# Nanobody mutations against an ArsR family regulator

The target is an ArsR family transcriptional regulator from Bacillota.

Target sequence: MKMTKEYQEAMRKKAELLKAIAHPVRLCLTRKLYENGKCNVTYFTDCLETSQSNISQHLAKMRDLGVVDCEKEGQTVYYFIKDDSIKHIMSVLFDEKKER

Starting nanobody, numbered sequentially along the chain: QVQLVESGGGSVQAGGSLRLSCAASGQTSRIVVRGWFRQAPGKEREGVAALNTNIGRTYYADSVKGRFTVSLDNAKNTVYLQMNSLKPEDTALYYCAATEFGNFDYLNPSGYSYWGQGTQVTVSA

Predicted starting complex, target first:
């Protein structure tokens, strides 16, 4: 099948989203946001056994790639999943019930 | 801003059934937990049932397990509480609630950010 430029661009964008979560740390962060809703950085410590600095670097990468976003409430910054297809991927990978 | 509207309350004889509905509107995309609470006269508001809408897991107070079922219709953005085998002690004002936070005891009202106005359920002996 011949691929159009529009189709090639769509495939590249979707591949970039998948690459953004194709890392054990970032997948764990994404799963925790899916299961628990918006979270600040401290929610991630149990999953990762890694520094807050490392967690913050991964979150920044995921934000730059459009997987997550953040908002400030008082003195606390909360992260949440921005991309709806990423939520759907989490449901496929991690839900106990896998019906559509 | 999320608005919640309950409906379906009423009066029924003991042993009967009712289905409550809670329609959500506004900025609902980040809601992760929806819950049902009730308050009888002179009592504190208590958790009845809850649903984590992302992982599909349900939670029930011991007093209603096996009799009540919480469910979600995503297309209508509406949560239901099916109440079967009703008892006079189920008489209360029933509230629905919602939150963007998912790491708390879902039967604890203090974790919820948005509340409906309540709908009355009365069960006669």

All structures and outcomes described here are computed predictions rather than laboratory measurements.

## 1. I55T and Y106P

The nanobody's Ile55, in CDR2, rests against the target's Tyr34 and Glu35, while Tyr106, in CDR3, has no steady contact. With both mutated, the modelled interface improves, and this variant becomes the current lead.

Thr55 keeps the same partners, and Pro106 stays off the target. The nanobody's Val32 gains contact with target Asn36, while its Arg57 loses a salt bridge to Glu96. Threonine retains isoleucine's branched shape but is more polar, which may suit the neighbouring glutamate, although either mutation could explain the gain.

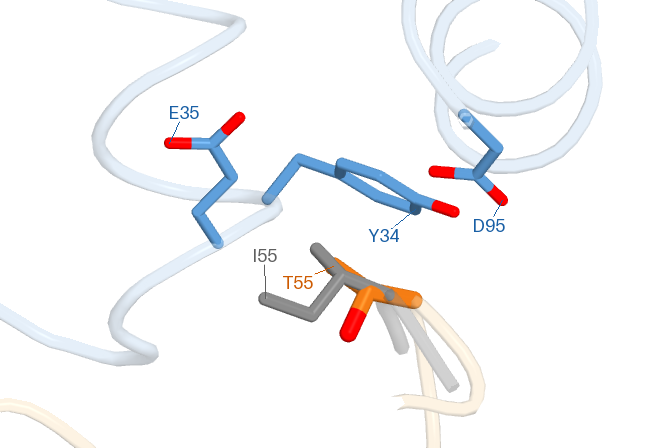
I55T beside Tyr34, Glu35 and Asp95, with the old side chain gray, the new one orange and target residues blue. Each close-up shows one of several predicted models, with close polar atoms joined by dashes; the discussion ignores those that don't recur across predictions.

## 2. R30G and F101Q

Arg30, in CDR1, forms a salt bridge with the target's Glu71 and leans on Phe80, near the like-charged Lys38. Phe101, in CDR3, touches target Lys38 and Tyr78. The modelled interaction gets weaker, so the lead stands.

Gln101 preserves its contacts, whereas Gly30 makes none that last. Losing arginine's charge and reach is the likelier cause.

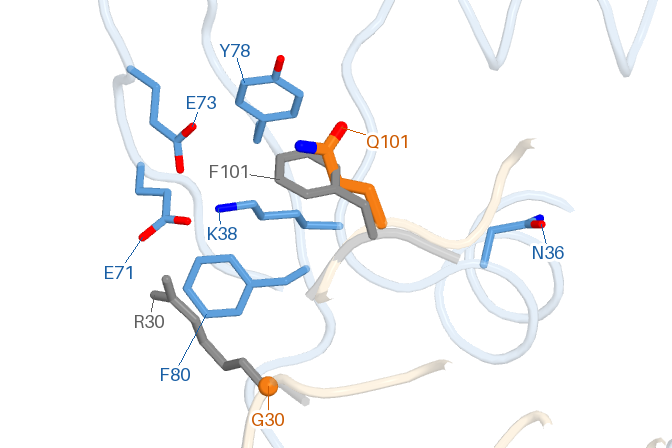
F101Q and R30G with target Lys38, Glu71, Tyr78 and Phe80.

## 3. R30L and N52V

Leucine replaces Arg30, the partner of target Glu71 and Phe80. Valine replaces CDR2's Asn52, which hydrogen-bonds to the backbone of target Glu35. The pair is predicted to impair binding severely and is dropped.

No reliable placement on the target emerges. Neither hydrocarbon side chain can supply the original polar interaction, so both are suspects.

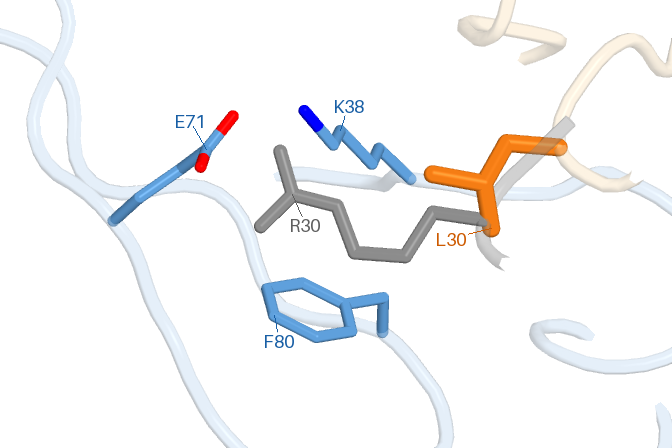
R30L near target Lys38, Glu71 and Phe80.

## 4. F101Q and F104K

Phe101 lies against the target's Lys38 and Tyr78, and Phe104, also in CDR3, has no stable partner. The modelled interaction gets stronger, making this the current lead.

Gln101 touches only Lys38, Lys104 remains free, and the nanobody's Asn103 now meets target Asn36. Polar replacements for the aromatic rings may let the loop settle differently. The result also strengthens the suspicion that R30G caused variant 2's setback.

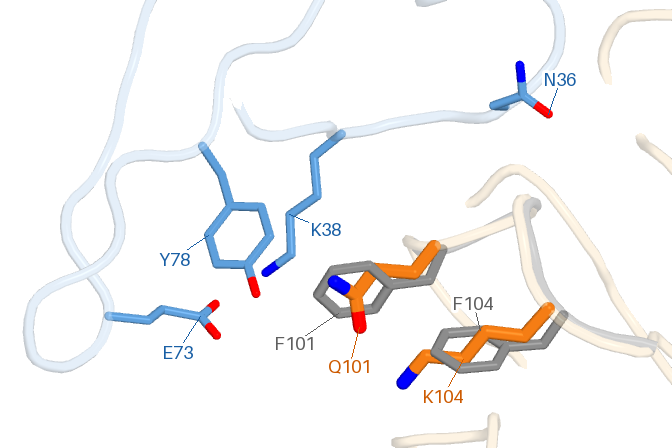
F101Q and F104K with target Asn36, Lys38, Glu73 and Tyr78.

## 5. R30P and G102D

Arg30 engages target Glu71 and Phe80, while Gly102, in CDR3, shares a backbone hydrogen bond with target Asn36. The modelled interface deteriorates sharply, and neither mutation is kept.

The nanobody's position becomes uncertain. Proline removes the salt bridge and constrains CDR1, and aspartate may be unwelcome near the target's Glu35.

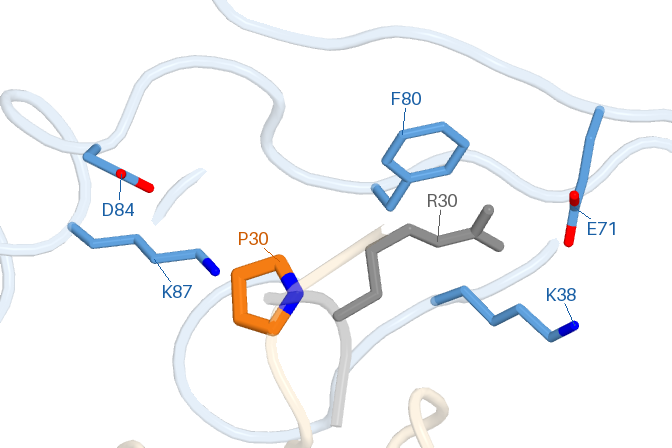
R30P overlaid on the earlier design's pose, near target Lys38, Glu71 and Phe80.

## 6. V32K and E100S

Val32, in CDR1, sits against target Asn36 and Gly37. Glu100, in CDR3, meets target Lys38 through a backbone hydrogen bond, side-chain packing and a salt bridge, but lies near the like-charged Glu71. A much weaker modelled interaction leaves the lead unchanged.

The complex has no well-defined arrangement. A long, charged lysine may fit poorly in valine's place, and serine offers Lys38 little surface.

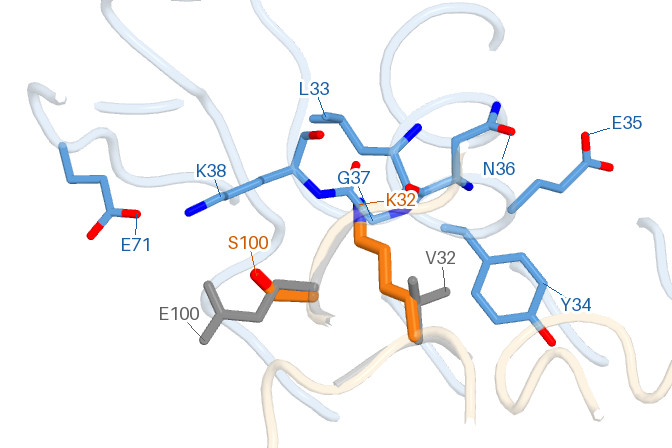
E100S and V32K overlaid on the earlier design's pose, around target Asn36, Gly37, Lys38 and Glu71.

## 7. N54W and N103V

Asn54, in CDR2, nestles against the target's Tyr34, with hydrogen bonds involving both residues' backbones. Asn103 touches target Asn36 and Tyr43. These mutations are predicted to impair binding greatly and are set aside.

The binding mode is unresolved. Tryptophan is far bulkier than asparagine and probably cannot reproduce its close polar fit, though Val103 may contribute.

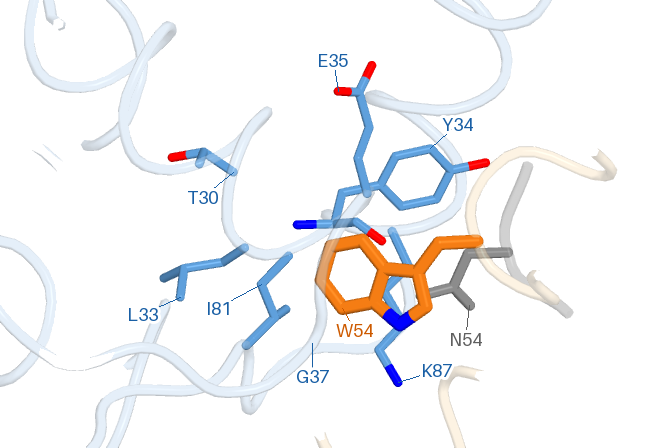
N54W overlaid on the earlier design's pose, beside target Tyr34, Glu35 and Lys87.

## 8. V32I and G102Y

Val32 contacts target Asn36 and Gly37, and Gly102 bonds to the Asn36 backbone. With both enlarged, the modelled interface deteriorates, so the lead holds.

Ile32 additionally reaches Glu35, and Tyr102 keeps the backbone bond while pressing against Asn36. However, the nanobody's Asn103 loses touch with Asn36 and Tyr43. The added bulk may crowd this target loop.

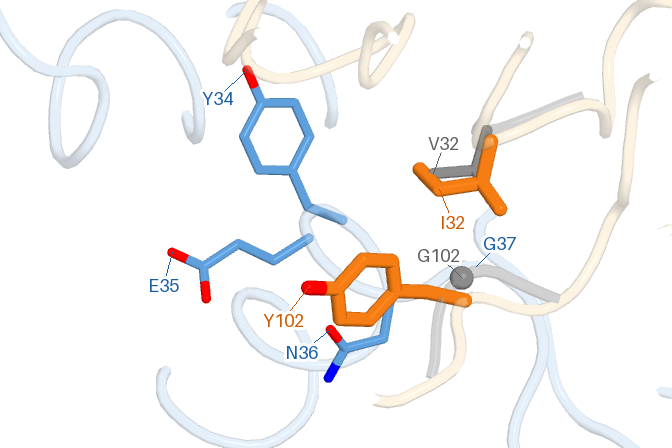
V32I and G102Y around target Tyr34, Glu35, Asn36 and Gly37.

## 9. V32P and N52S

Val32 covers target Asn36 and Gly37, while Asn52 bonds to the Glu35 backbone. Here the modelled interaction gets far weaker, and the variant is discarded.

No dependable docking is found. Proline could distort CDR1, and serine may be too short to replace asparagine's hydrogen bond.

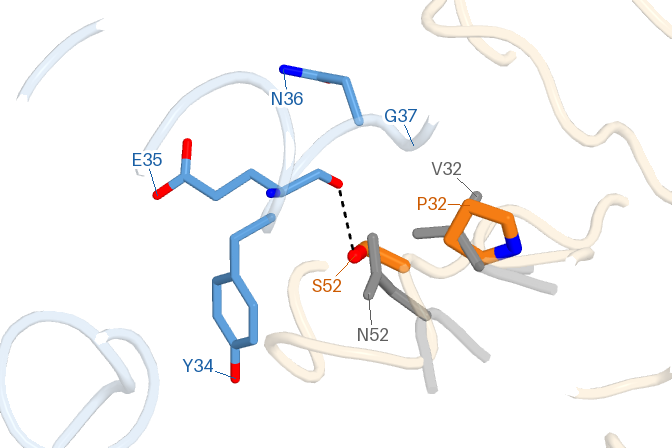
V32P and N52S beside target Glu35, Asn36 and Gly37.

## 10. R30Y and T55A

Arg30 pairs with target Glu71 and touches Phe80; Thr55 rests on Tyr34 and Glu35. The modelled interface deteriorates markedly, and the lead is retained.

The nanobody cannot be placed with confidence. Tyrosine might still meet Phe80 but cannot form the salt bridge, while alanine lacks threonine's branch.

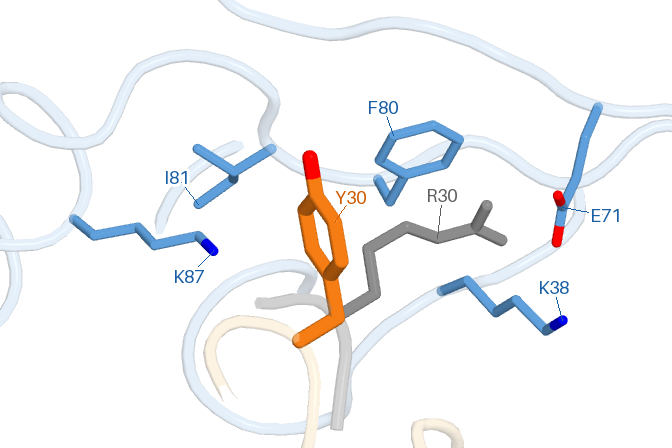
R30Y near target Lys38, Glu71 and Phe80.

## 11. G102K and N103P

Gly102 holds target Asn36 through its backbone, and Asn103 lies against Asn36 and Tyr43. This combination is predicted to improve binding and becomes the current lead.

Lys102 preserves the hydrogen bond and adds packing against Asn36, while Pro103 makes no lasting contact. Neither glycine at 102 nor Asn103's contacts are therefore essential. Flexible lysine may fit more easily than tyrosine, and proline may steady the loop, but their effects cannot be separated.

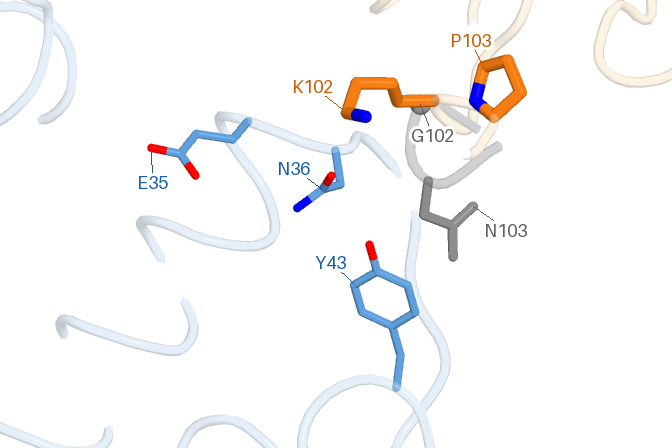
G102K and N103P with target Glu35, Asn36 and Tyr43.

## 12. T55L and Q101F

Thr55 touches target Tyr34 and Glu35, and Gln101 touches Lys38. The modelled interaction weakens greatly, so both mutations are rejected.

The complex lacks a trustworthy orientation. Leucine branches farther from the backbone than threonine or isoleucine and may fit poorly. Phe101, tolerated in earlier designs, might suit the altered CDR3 less well.

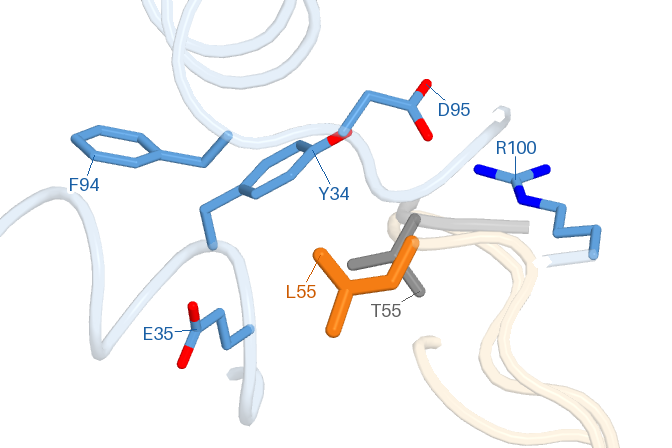
T55L near target Tyr34, Glu35 and Asp95.

## 13. E100A and Q101F

Glu100 and Gln101 both lie against target Lys38, with Glu100 also providing a salt bridge and backbone hydrogen bond. Replacing them is predicted to impair binding substantially, and the lead stays.

Both new residues still touch Lys38, and the backbone bond survives, but the salt bridge disappears. That loss, alanine's small size or the restored phenylalanine could be responsible.

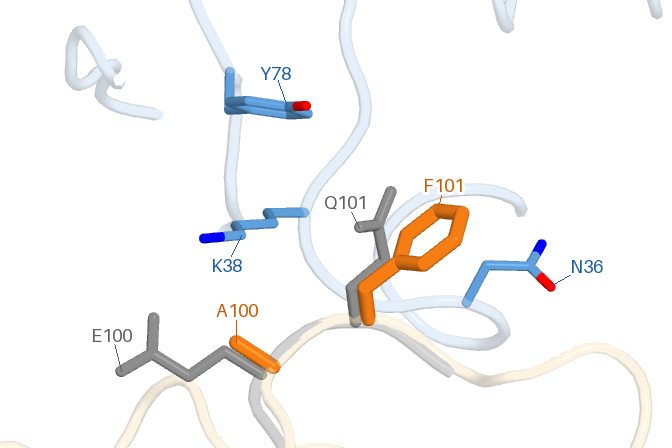
E100A and Q101F beside target Asn36, Lys38 and Tyr78.

## 14. N54D and E100A

Asn54 hydrogen-bonds with target Tyr34, and Glu100 pairs with Lys38. The modelled interface deteriorates steeply; neither change carries forward.

No clear binding geometry emerges. Aspartate matches asparagine's size, but its side chain cannot donate a hydrogen bond to a backbone carbonyl. Ala100, shared with variant 13, is also suspect.

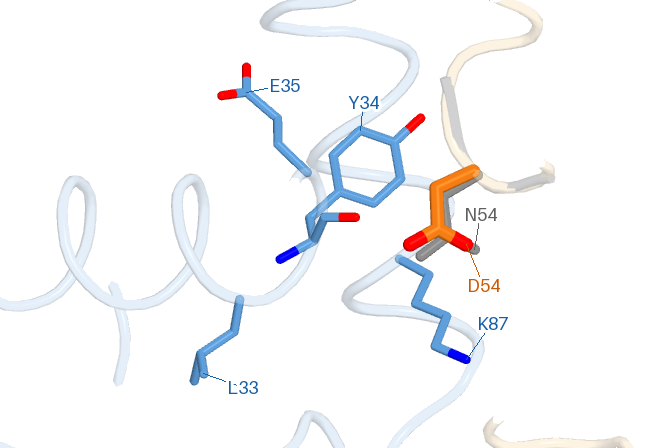
N54D overlaid on the earlier design's pose, near target Tyr34, Glu35 and Lys87.

## 15. N54Q and T55S

Asn54 and Thr55 both contact target Tyr34, and Thr55 also meets Glu35. These chemically conservative mutations make the modelled interaction much weaker, leaving the lead in place.

Gln54 retains its packing and its own backbone's hydrogen bond, but loses the bond to Tyr34's backbone. Ser55 only grazes Tyr34, Asp95 and Lys98. Exact length and branching appear to matter here.

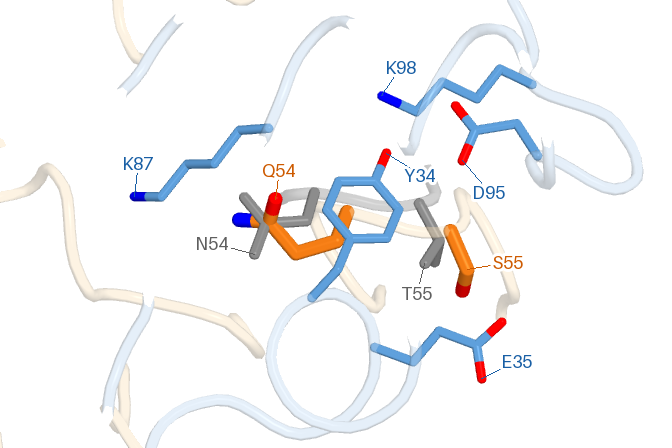
N54Q and T55S with target Tyr34, Glu35, Asp95 and Lys98.

## 16. S29Q and E100Y

Ser29, in CDR1, hydrogen-bonds through its backbone to target Lys87, while Glu100 engages Lys38. The modelled interface is essentially unchanged, and the lead is kept.

Gln29 maintains the backbone bond. Tyr100 loses the salt bridge but retains backbone bonding and packing with Lys38. Unless Gln29 compensates, this suggests that a substantial side chain at 100 matters more than negative charge.

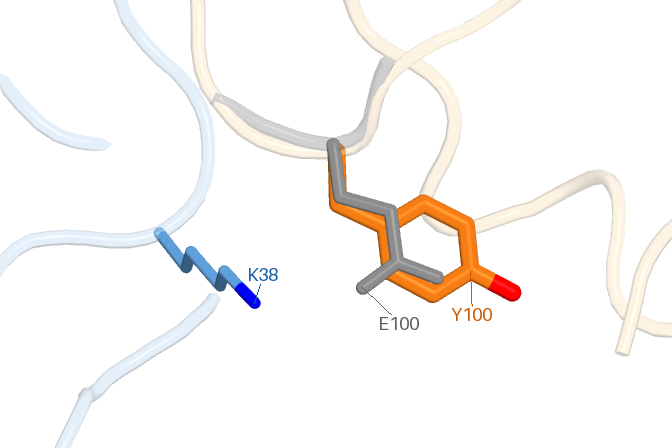
E100Y beside target Lys38.

## What the predictions favor

The best design is variant 11, carrying I55T, F101Q, G102K, N103P, F104K and Y106P. It is predicted to bind far better than the starting nanobody, with moderate confidence in its interface.

Final sequence: QVQLVESGGGSVQAGGSLRLSCAASGQTSRIVVRGWFRQAPGKEREGVAALNTNTGRTYYADSVKGRFTVSLDNAKNTVYLQMNSLKPEDTALYYCAATEQKPKDPLNPSGYSYWGQGTQVTVSA

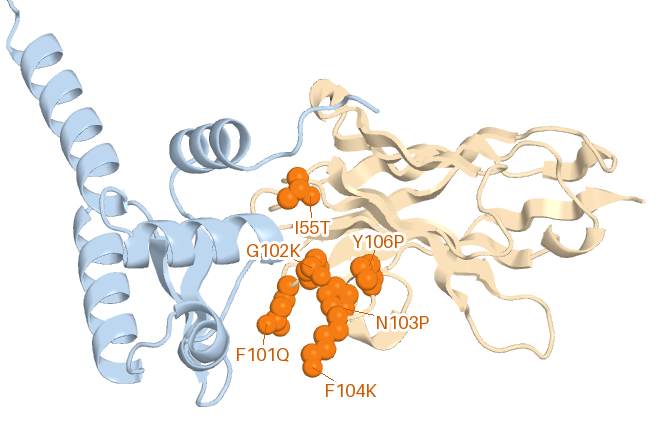
The final complex, with the target pale blue, the nanobody pale orange and side chains differing from the start as orange spheres.

The modelled interface centres on the target's Tyr34 to Lys38, where a helix ends in a loop. Because mutations came in pairs, individual preferences remain inferences.

In CDR1, the predictions favor Arg30 against target Glu71 and Phe80, and compact Val32 over Asn36 and Gly37. Position 29 reaches Lys87 through its backbone and accepts serine or glutamine. In CDR2, they favor Asn52 and Asn54 for bonding to the target backbone, and a side chain branched close to the backbone, such as threonine, at 55.

In CDR3, they favor glutamate or tyrosine at 100 and glutamine at 101 against target Lys38, with Lys102 followed by Pro103 beside Asn36. The backbone hydrogen bonds at 100 and 102 persist across different side chains.

The changes to avoid are replacing Arg30 or either CDR2 asparagine, enlarging Val32 or making it proline, removing the near-backbone branch at 55, and shrinking residue 100 to alanine or serine.